# Editing a minibinder against a Xanthobacteraceae globin-sensor domain

The target was a globin-sensor domain-containing protein from Xanthobacteraceae.

Target sequence: MATPPDAETVSAPAAPLDFERLVAAVLPLDHYHRELEPLLPDLVRIVQLNDQLNGAFRRIADRAGFAEGGEVERKHLGDDAEAVHTFFEYVYFASPAFLSTVGEWPLGGVRG

Starting binder: SKKASIRRKKKLLSSIRRNVLEIVREKLSKNASEEEAREIERKVNRRLDKVEKVFFLFFALLD

Folding the sequences together gives this model.
Amino acid sequence: MATPPDAETVSAPAAPLDFERLVAAVLPLDHYHRELEPLLPDLVRIVQLNDQLNGAFRRIADRAGFAEGGEVERKHLGDDAEAVHTFFEYVYFASPAFLSTVGEWPLGGVRG
Amino acid sequence: SKKASIRRKKKLLSSIRRNVLEIVREKLSKNASEEEAREIERKVNRRLDKVEKVFFLFFALLD
Repeated sequence: MATPPDAETVSAPAAPLDFERLVAAVLPLDHYHRELEPLLPDLVRIVQLNDQLNGAFRRIADRAGFAEGGEVERKHLGDDAEAVHTFFEYVYFASPAFLSTVGEWPLGGVRG
Repeated sequence: SKKASIRRKKKLLSSIRRNVLEIVREKLSKNASEEEAREIERKVNRRLDKVEKVFFLFFALLD
């Protein structure tokens, strides 16, 4: 007998995606992952604010079946690999600016 | 085409820069005086300018 239809499993509606988990799962696939781990909250925030990156990470999650417990692998980056690696690399090169502005002030303060 | 690819990458970097600066300004509003915040923001903008120049060089070399 019928269980309810699976229409709600279509993720086209803006179902809450856990971007903290998702960005953390994609980050290890990047060359700079070790250096970027301290900035994970900032990375997540950028992905949530930036329409292009938001879309890229949602597509990666869909390819990986992430909402259903799938693991993100390099193949799931797909056509979004360029945007994801560009994003991480840009933030990596900008990271001294992040560290020098707030929160890490004792060691990352303004340099003369 | 490579012109279109370079344009897409530049557009992405511009949008990321806006997001980075938004985050920096929020952190500064919580943790710095107005004068300190202005000085830090100037340094951040100079850093981001340098970062974008490196990226444009990479884009050119890859093409």

All structures and changes in binding described here came from computer predictions, with nothing measured at the bench.

## Candidate 1

Glu36Gln/Ile40Gln left predicted affinity about unchanged, so the starting design remained the parent. Both positions lay in the binder's second helix, where residue 36 made no consistent target contact in either form. Ile40 had rested against target Thr101, whereas the polar Gln40 only grazed target Ser100. Binder Ser5 also gained a hydrogen bond to target Glu82. The Ile40 contact was probably either minor or compensated for.

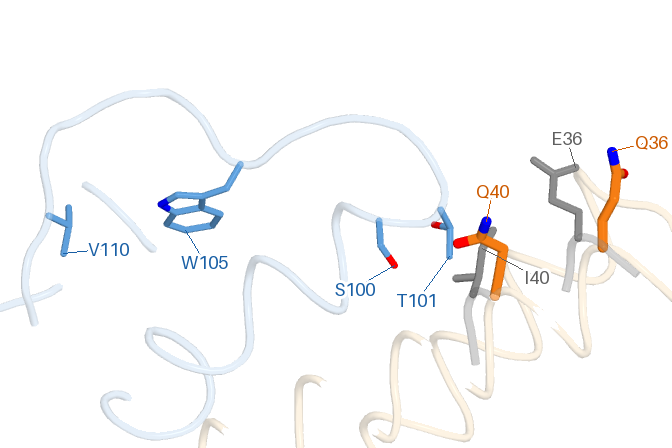
Ile40Gln and Glu36Gln near target Ser100, Thr101, Trp105 and Val110, with old side chains in gray, new ones in orange and target residues in blue. Only one of the repeated predictions is pictured each time, with dashes for its possible hydrogen bonds; the text goes by what most predictions agree on, which may be fewer bonds.

## Candidate 2

With Glu26Lys/Glu52Gln, the binder was about as likely to bind, by the model, and the parent was kept. On the first helix, Lys26 replaced a salt bridge to target Arg45 with two neighboring positive charges. On the second, Gln52 lost the hydrogen bond and packing that Glu52 had with target Tyr90. Both changes looked unfavorable, which suggested that neither glutamate was essential.

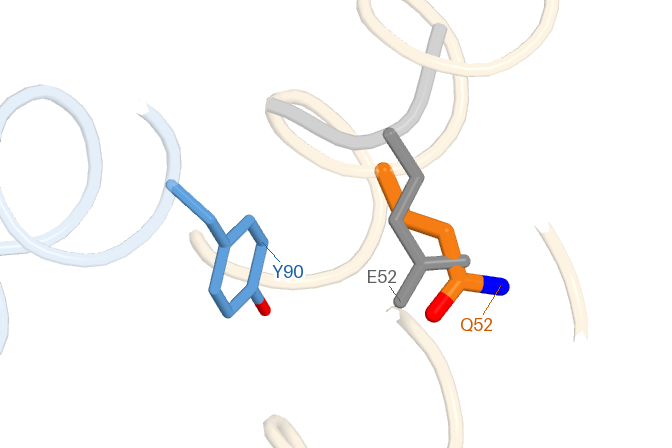
Glu52Gln beside target Tyr90.

## Candidate 3

Arg17Lys/Lys27Gln/Asn31Phe/Glu36Gln was expected to be a much weaker binder and was dropped. Gln27 gave up the salt bridge from Lys27 to target Asp42 and lay against target Trp105. Phe31 reached target Trp105 and Pro106, Gln36 brushed that proline, and Lys17 pressed more closely on target Tyr90. The binder moved, pulling its Ile23 and Val24 off target Phe98 and its Val44 off target Ala97. The new loop contacts seemed a poor exchange for the charge pair and hydrophobic packing.

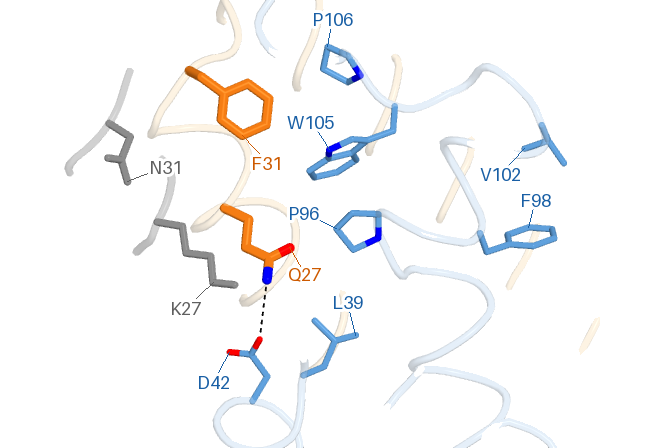
Lys27Gln and Asn31Phe among target residues including Asp42, Phe98, Val102, Trp105 and Pro106.

## Candidate 4

Ile16Val/Glu26Ala/Arg47Ala was on a par with the parent by the score and was not adopted. In the middle of the first helix, the shorter Val16 kept target Phe87 and Tyr90 but no longer reached target Leu53. Ala26 lost the bridge to target Arg45, and Ala47 exchanged arginine's hydrogen bond to the backbone of target Phe93 for contact with target Trp105. As the binder repositioned, its Ser5 and Arg8 engaged target Glu82, perhaps offsetting these losses.

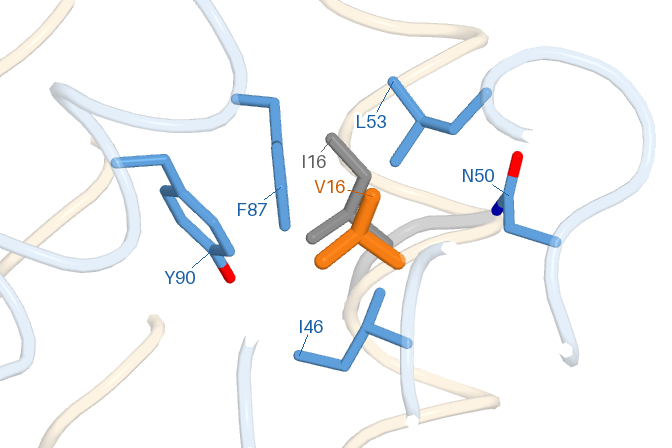
Ile16Val with target Ile46, Asn50, Leu53, Phe87 and Tyr90.

## Candidate 5

Predicted affinity held steady with Ile16Val/Leu28Val/Val51Leu, and the parent stayed. Val16 again touched target Phe87 and Tyr90 without Leu53. Binder residue 28 moved from target Thr101 to Val102, while the longer Leu51 kept target Phe93 and traded Tyr90 for Ala94. Binder Ser5 and Arg8 again found target Glu82. These surfaces appeared to tolerate modest changes in size among aliphatic side chains.

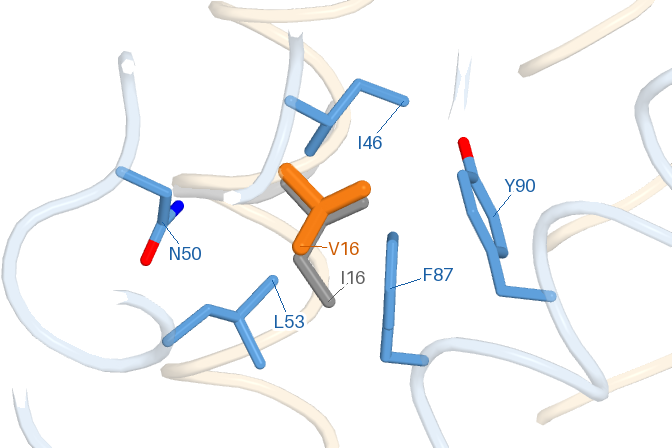
Ile16Val amid target Ile46, Asn50, Leu53, Phe87 and Tyr90.

## Candidate 6

Asn19Gly/Glu26Gln/Glu36Leu/Val44His was far inferior by the score and was discarded. The model could not place the binder reliably, so only the old contacts offered clues. Asn19 had hydrogen-bonded to target Asn50 and leaned on target Ile46; glycine removed that side chain and tends to destabilize helices. His44 put a larger, polar ring where valine had met target Ala97. These were likelier culprits than positions 26 and 36, which had tolerated other edits, but none was isolated.

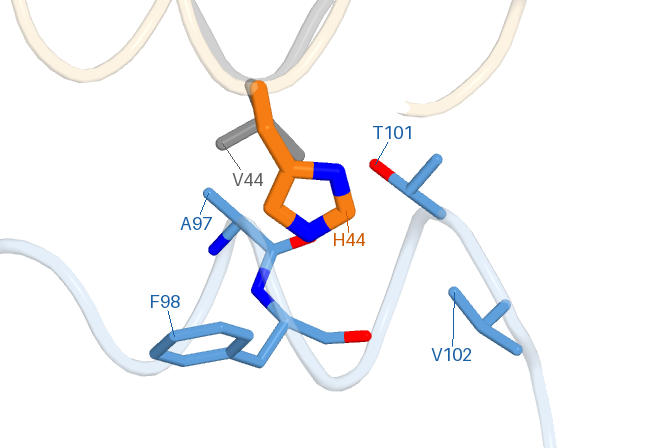
Val44His near target Ala97, Phe98, Thr101 and Val102.

## Candidate 7

Ile16Ala/Lys43Tyr/Leu48Ile/Val51Leu made binding much less likely, by the model, and was also dropped. No dependable arrangement of the complex emerged. Alanine may have been too small to fill the space Ile16 occupied among target Leu53, Phe87 and Tyr90. Ile48 also changed the shape of the side chain facing target Ala94. Lys43 had been free of the target and Leu51 had been tolerated before, though the combination prevented any firm attribution.

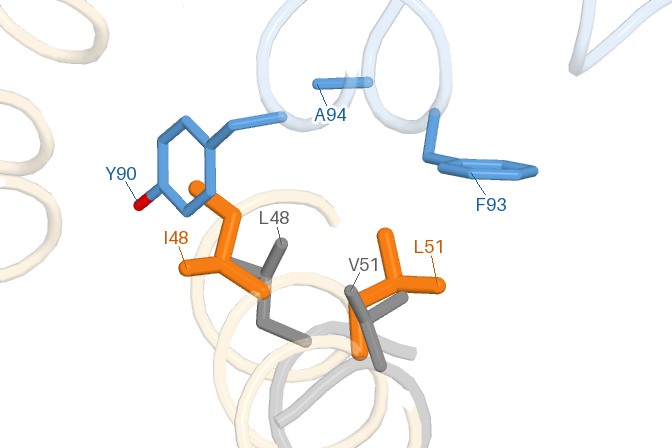
Val51Leu and Leu48Ile facing target Tyr90, Phe93 and Ala94.

## Candidate 8

Predicted affinity decreased with Leu13Gln/Glu26Pro/Glu52Ala, leaving the parent in place. Leu13 had covered target Thr86 and Tyr90, while the more polar Gln13 kept only the tyrosine. Pro26 lost the bridge to target Arg45, and Ala52 lost its hold on target Tyr90. Since both glutamate contacts had been expendable earlier, reduced hydrophobic packing at 13 or a proline disturbing the first helix seemed more plausible causes.

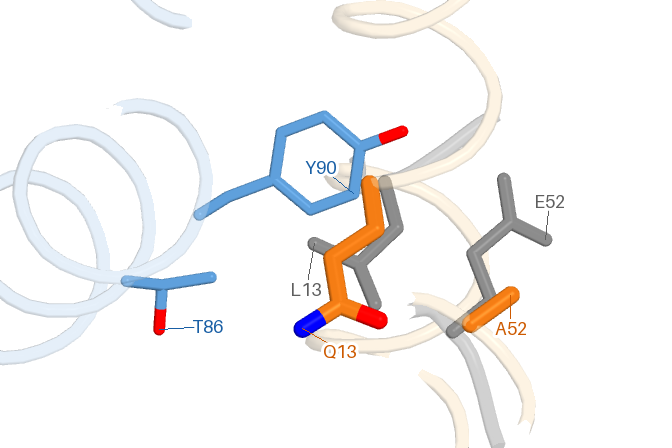
Leu13Gln and Glu52Ala beside target Thr86 and Tyr90.

## Candidate 9

Ile16Leu/Asn45Arg was expected to be a stronger binder and became the new parent. Leu16 retained target Phe87 and Tyr90 but lost target Leu53, and binder Lys11 gained contact with target Gln52. Binder residue 45, on the second helix, stayed clear of the target in both forms. Leucine favors helices more than isoleucine, as arginine does over asparagine, so a steadier fold may have helped. The contacts alone did not explain the gain.

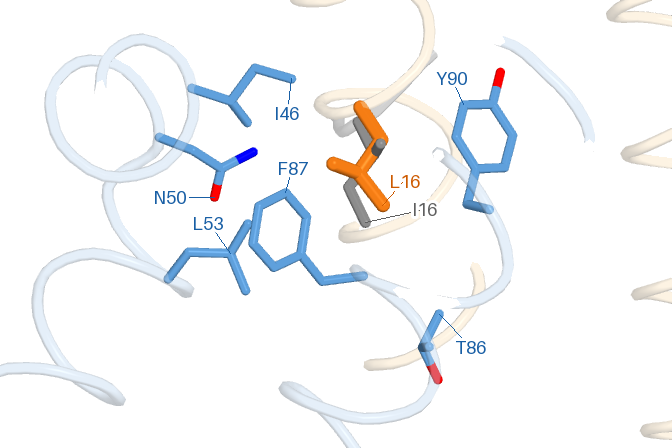
Ile16Leu surrounded by target Ile46, Asn50, Leu53, Thr86, Phe87 and Tyr90.

## Candidate 10

Ile23Val/Lys53Arg made no real difference to predicted affinity and was not carried forward. On the first helix, Val23 still lay against target Asp42 and Arg45 but fell short of target Ile46, which apparently cost little. Binder residue 53 kept its positive charge and remained out of contact.

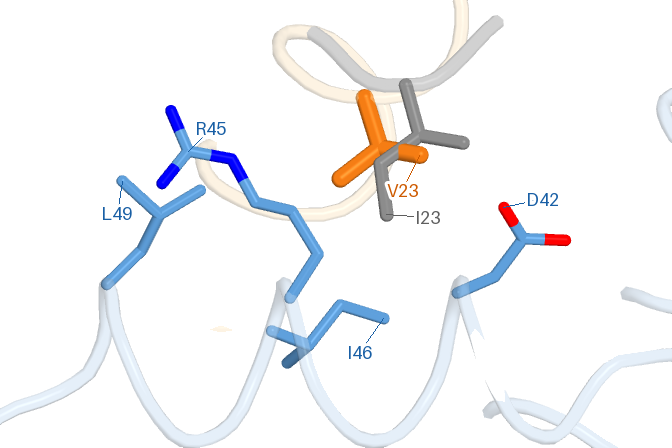
Ile23Val next to target Asp42, Arg45, Ile46 and Leu49.

## Candidate 11

Arg47His/Phe58Arg/Asp63Ser was superior by the score and took over as the parent. In the previous parent, none of these three positions had held a lasting contact. His47 now hydrogen-bonded to the backbone of target Phe93 and nestled against target Ala94 and Ala97, small residues that leave room for a ring. Farther along the second helix, Arg58 formed a salt bridge with target Glu89, while the terminal Ser63 stayed free. Either new interaction could have contributed.

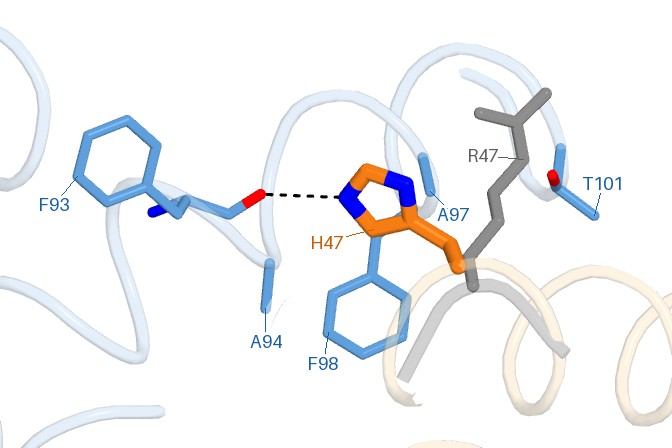
Arg47His with target Phe93, Ala94, Ala97, Phe98 and Thr101.

## Candidate 12

The model rated Lys11Arg/Arg17His/Ser29Ala about as likely to bind as the parent, which was retained. Of these first-helix positions, 11 loosened its contact with target Gln52, 17 still only skimmed target Tyr90, and 29 made no contact. Binder Ile23 and Val24 gained packing around target Ala97, Phe98 and Thr101, while binder Arg8 lost its bridge to target Glu82. The gains and losses may have canceled.

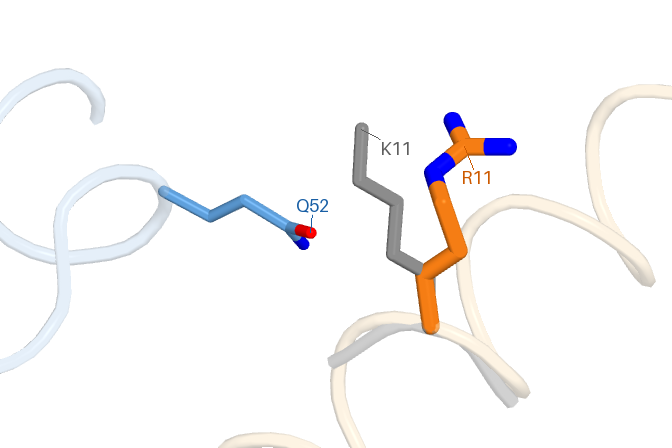
Lys11Arg beside target Gln52.

## Candidate 13

Leu12Thr/Glu52Ile lowered predicted affinity and was set aside. Leu12 had sat among target Gln52, Leu53, Ala83 and Thr86, whereas the smaller, polar Thr12 offered only a hydrogen bond to that glutamine. Nearby, binder Ser5, Arg8 and Lys9 all let go of target Glu82. Ile52 lost the hydrogen bond to target Tyr90, but that loss had been tolerated before. The likelier reading was that Leu12 anchored this end of the first helix.

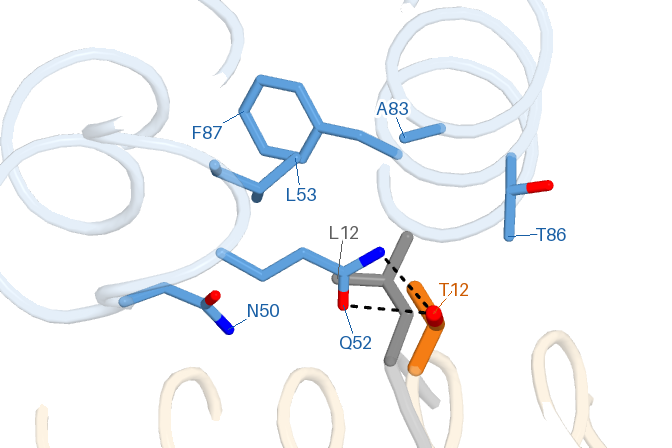
Leu12Thr among target Asn50, Gln52, Leu53, Ala83, Thr86 and Phe87.

## Candidate 14

Ser5Glu/Arg17Gly/His47Thr was inferior by the score, so the parent stood. Glu5 replaced a hydrogen bond to target Glu82 with a like charge, and binder Arg8 lost its bridge there too. Thr47 made none of histidine's contacts with target Phe93, Ala94 and Ala97. Gly17 remained marginal to target Tyr90 but may have loosened the helix. Any of the three could have hurt.

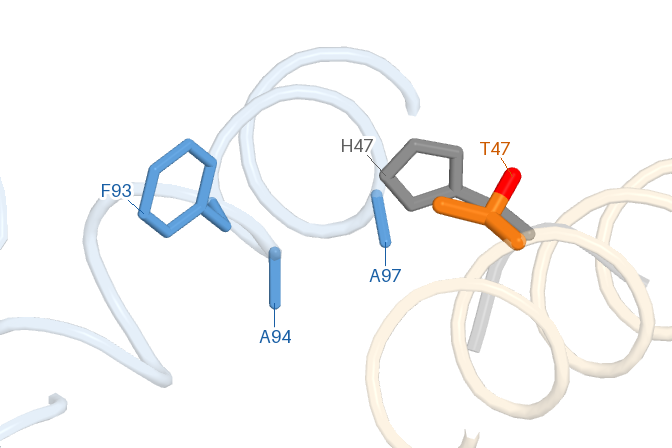
His47Thr opposite target Phe93, Ala94 and Ala97.

## Candidate 15

Predicted affinity increased with Glu22Gln/Ile23Val/Lys43Gly/Phe55Leu, which became the parent. Gln22 kept contact with target Leu49, perhaps suiting that nonpolar neighbor better without a charge. Val23 kept target Arg45 but lost Ile46, and residue 43 stayed out of contact. Leu55 covered target Glu89, Tyr90 and Phe93 just as phenylalanine had.

Elsewhere, binder Lys9, Lys27 and Val44 gained packing with target Thr86, Thr101 and Ala97, respectively, while contacts with target Gln52 fell away. The smaller side chains may have let the helices settle differently, but no single edit could be credited.

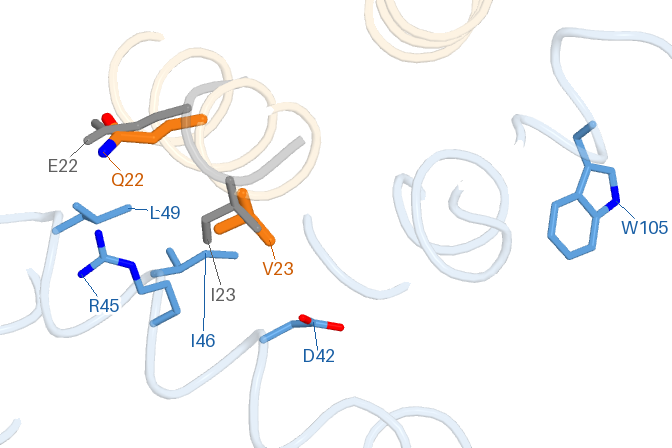
Ile23Val and Glu22Gln near target Asp42, Arg45, Ile46, Leu49 and Trp105.

## Candidate 16

Gln22Glu/Arg58Leu/Phe59Trp was expected to bind about as well as the parent and did not replace it. Glu22 still met target Leu49. Leu58 gave up the salt bridge to target Glu89, but Trp59 hydrogen-bonded to that glutamate and lay against target Thr86, both of which Phe59 had only brushed. Binder Glu52 also regained target Tyr90. Tryptophan's ring NH may have stood in for the arginine, and the charge at 22 seemed to matter little.

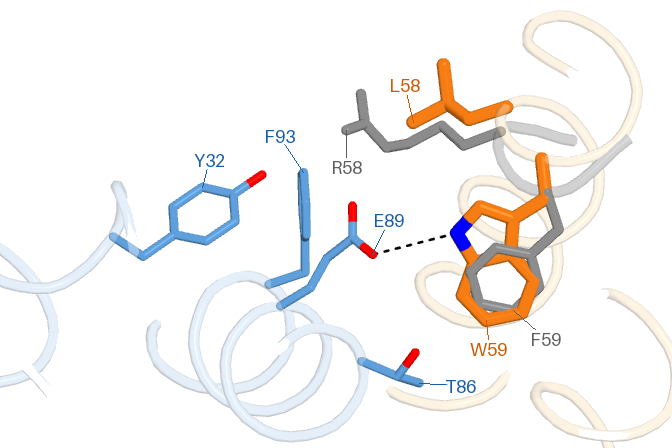
Phe59Trp and Arg58Leu with target Tyr32, Thr86, Glu89 and Phe93.

## Candidate 17

Arg8Gly/Val24Ile was less likely to bind, by the model, and was not kept. Gly8 removed the salt bridge to target Glu82 and put a flexible residue in the first helix. Ile24 reached target Ala97, Phe98 and Thr101, where valine had only grazed the phenylalanine, although binder His47 lost target Pro96. The added packing either failed to make up for the glycine or was itself a poor fit.

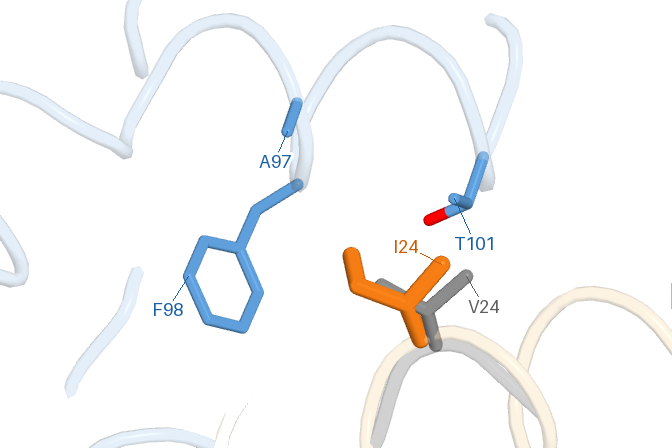
Val24Ile against target Ala97, Phe98 and Thr101.

## Candidate 18

Leu16Ile/Ala60Ile/Ser63Asp was expected to be a weaker binder, and the parent was retained. Ile16 recovered target Leu53 alongside Phe87 and Tyr90, yet binder Ser5 and Arg8 lost target Glu82, and binder His47 lost target Pro96. Residues 60 and 63 made no contact before or after. The result agreed with candidate 9 in favoring leucine at 16, though other edits accompanied it both times.

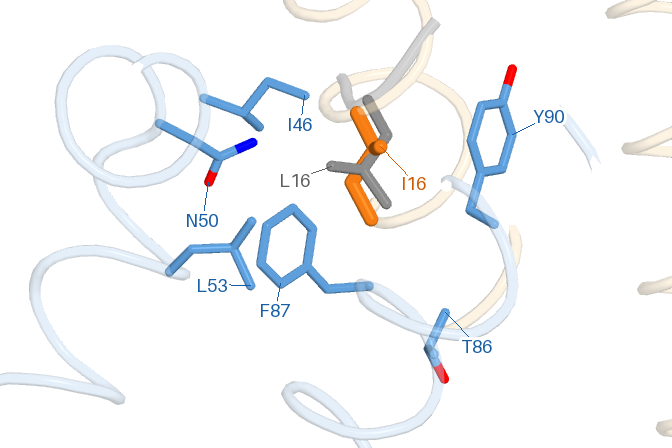
Leu16Ile with target Ile46, Asn50, Leu53, Thr86, Phe87 and Tyr90.

## The final design

Candidate 15 was the best overall, far superior to the start by the score and with a confidently predicted interface. It carried Ile16Leu/Glu22Gln/Ile23Val/Lys43Gly/Asn45Arg/Arg47His/Phe55Leu/Phe58Arg/Asp63Ser.

Final binder: SKKASIRRKKKLLSSLRRNVLQVVREKLSKNASEEEAREIERGVRRHLDKVEKVLFLRFALLS

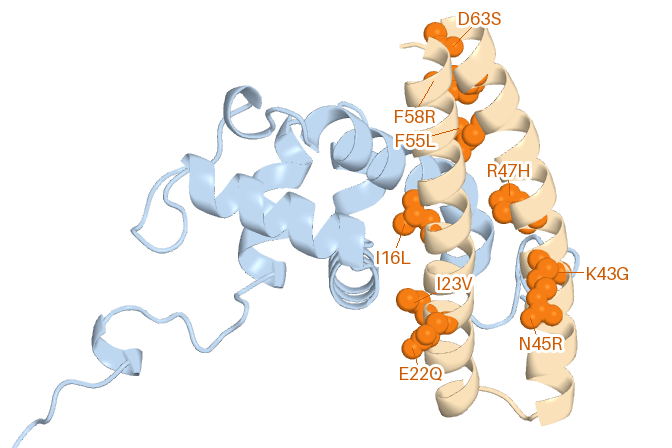
The whole final complex, with the target in pale blue, the binder in pale orange and side chains that differ from the start as orange spheres.

## What this target wants from a binder

The predictions favored an aliphatic core spanning both binder helices. Leu12 filled the site around target Leu53, Ala83 and Thr86, Leu16 met target Phe87 and Tyr90, and Leu13, Val20, Val51 and Leu55 also covered that tyrosine. Binder Val44 and Leu48 faced target Ala97 and Ala94.

Around this core, the favored design had complementary polar groups: Ser5 and Arg8 for target Glu82, Asn19 for target Asn50, Lys27 for target Asp42, and His47 for the backbone of target Phe93. Target Glu89 was served by Arg58, or about equally well in a candidate with Trp59. Binder Glu26 and Glu52 appeared replaceable.

The predictions argued against polar residues at binder positions 12 and 13, alanine at 16, a bulky polar group at 44, an acid facing target Glu82, and glycine or proline within the first helix. These warnings were inferred from combined edits. Extra contacts alone did not raise predicted affinity, particularly when others around target Glu82 or Phe98 were lost.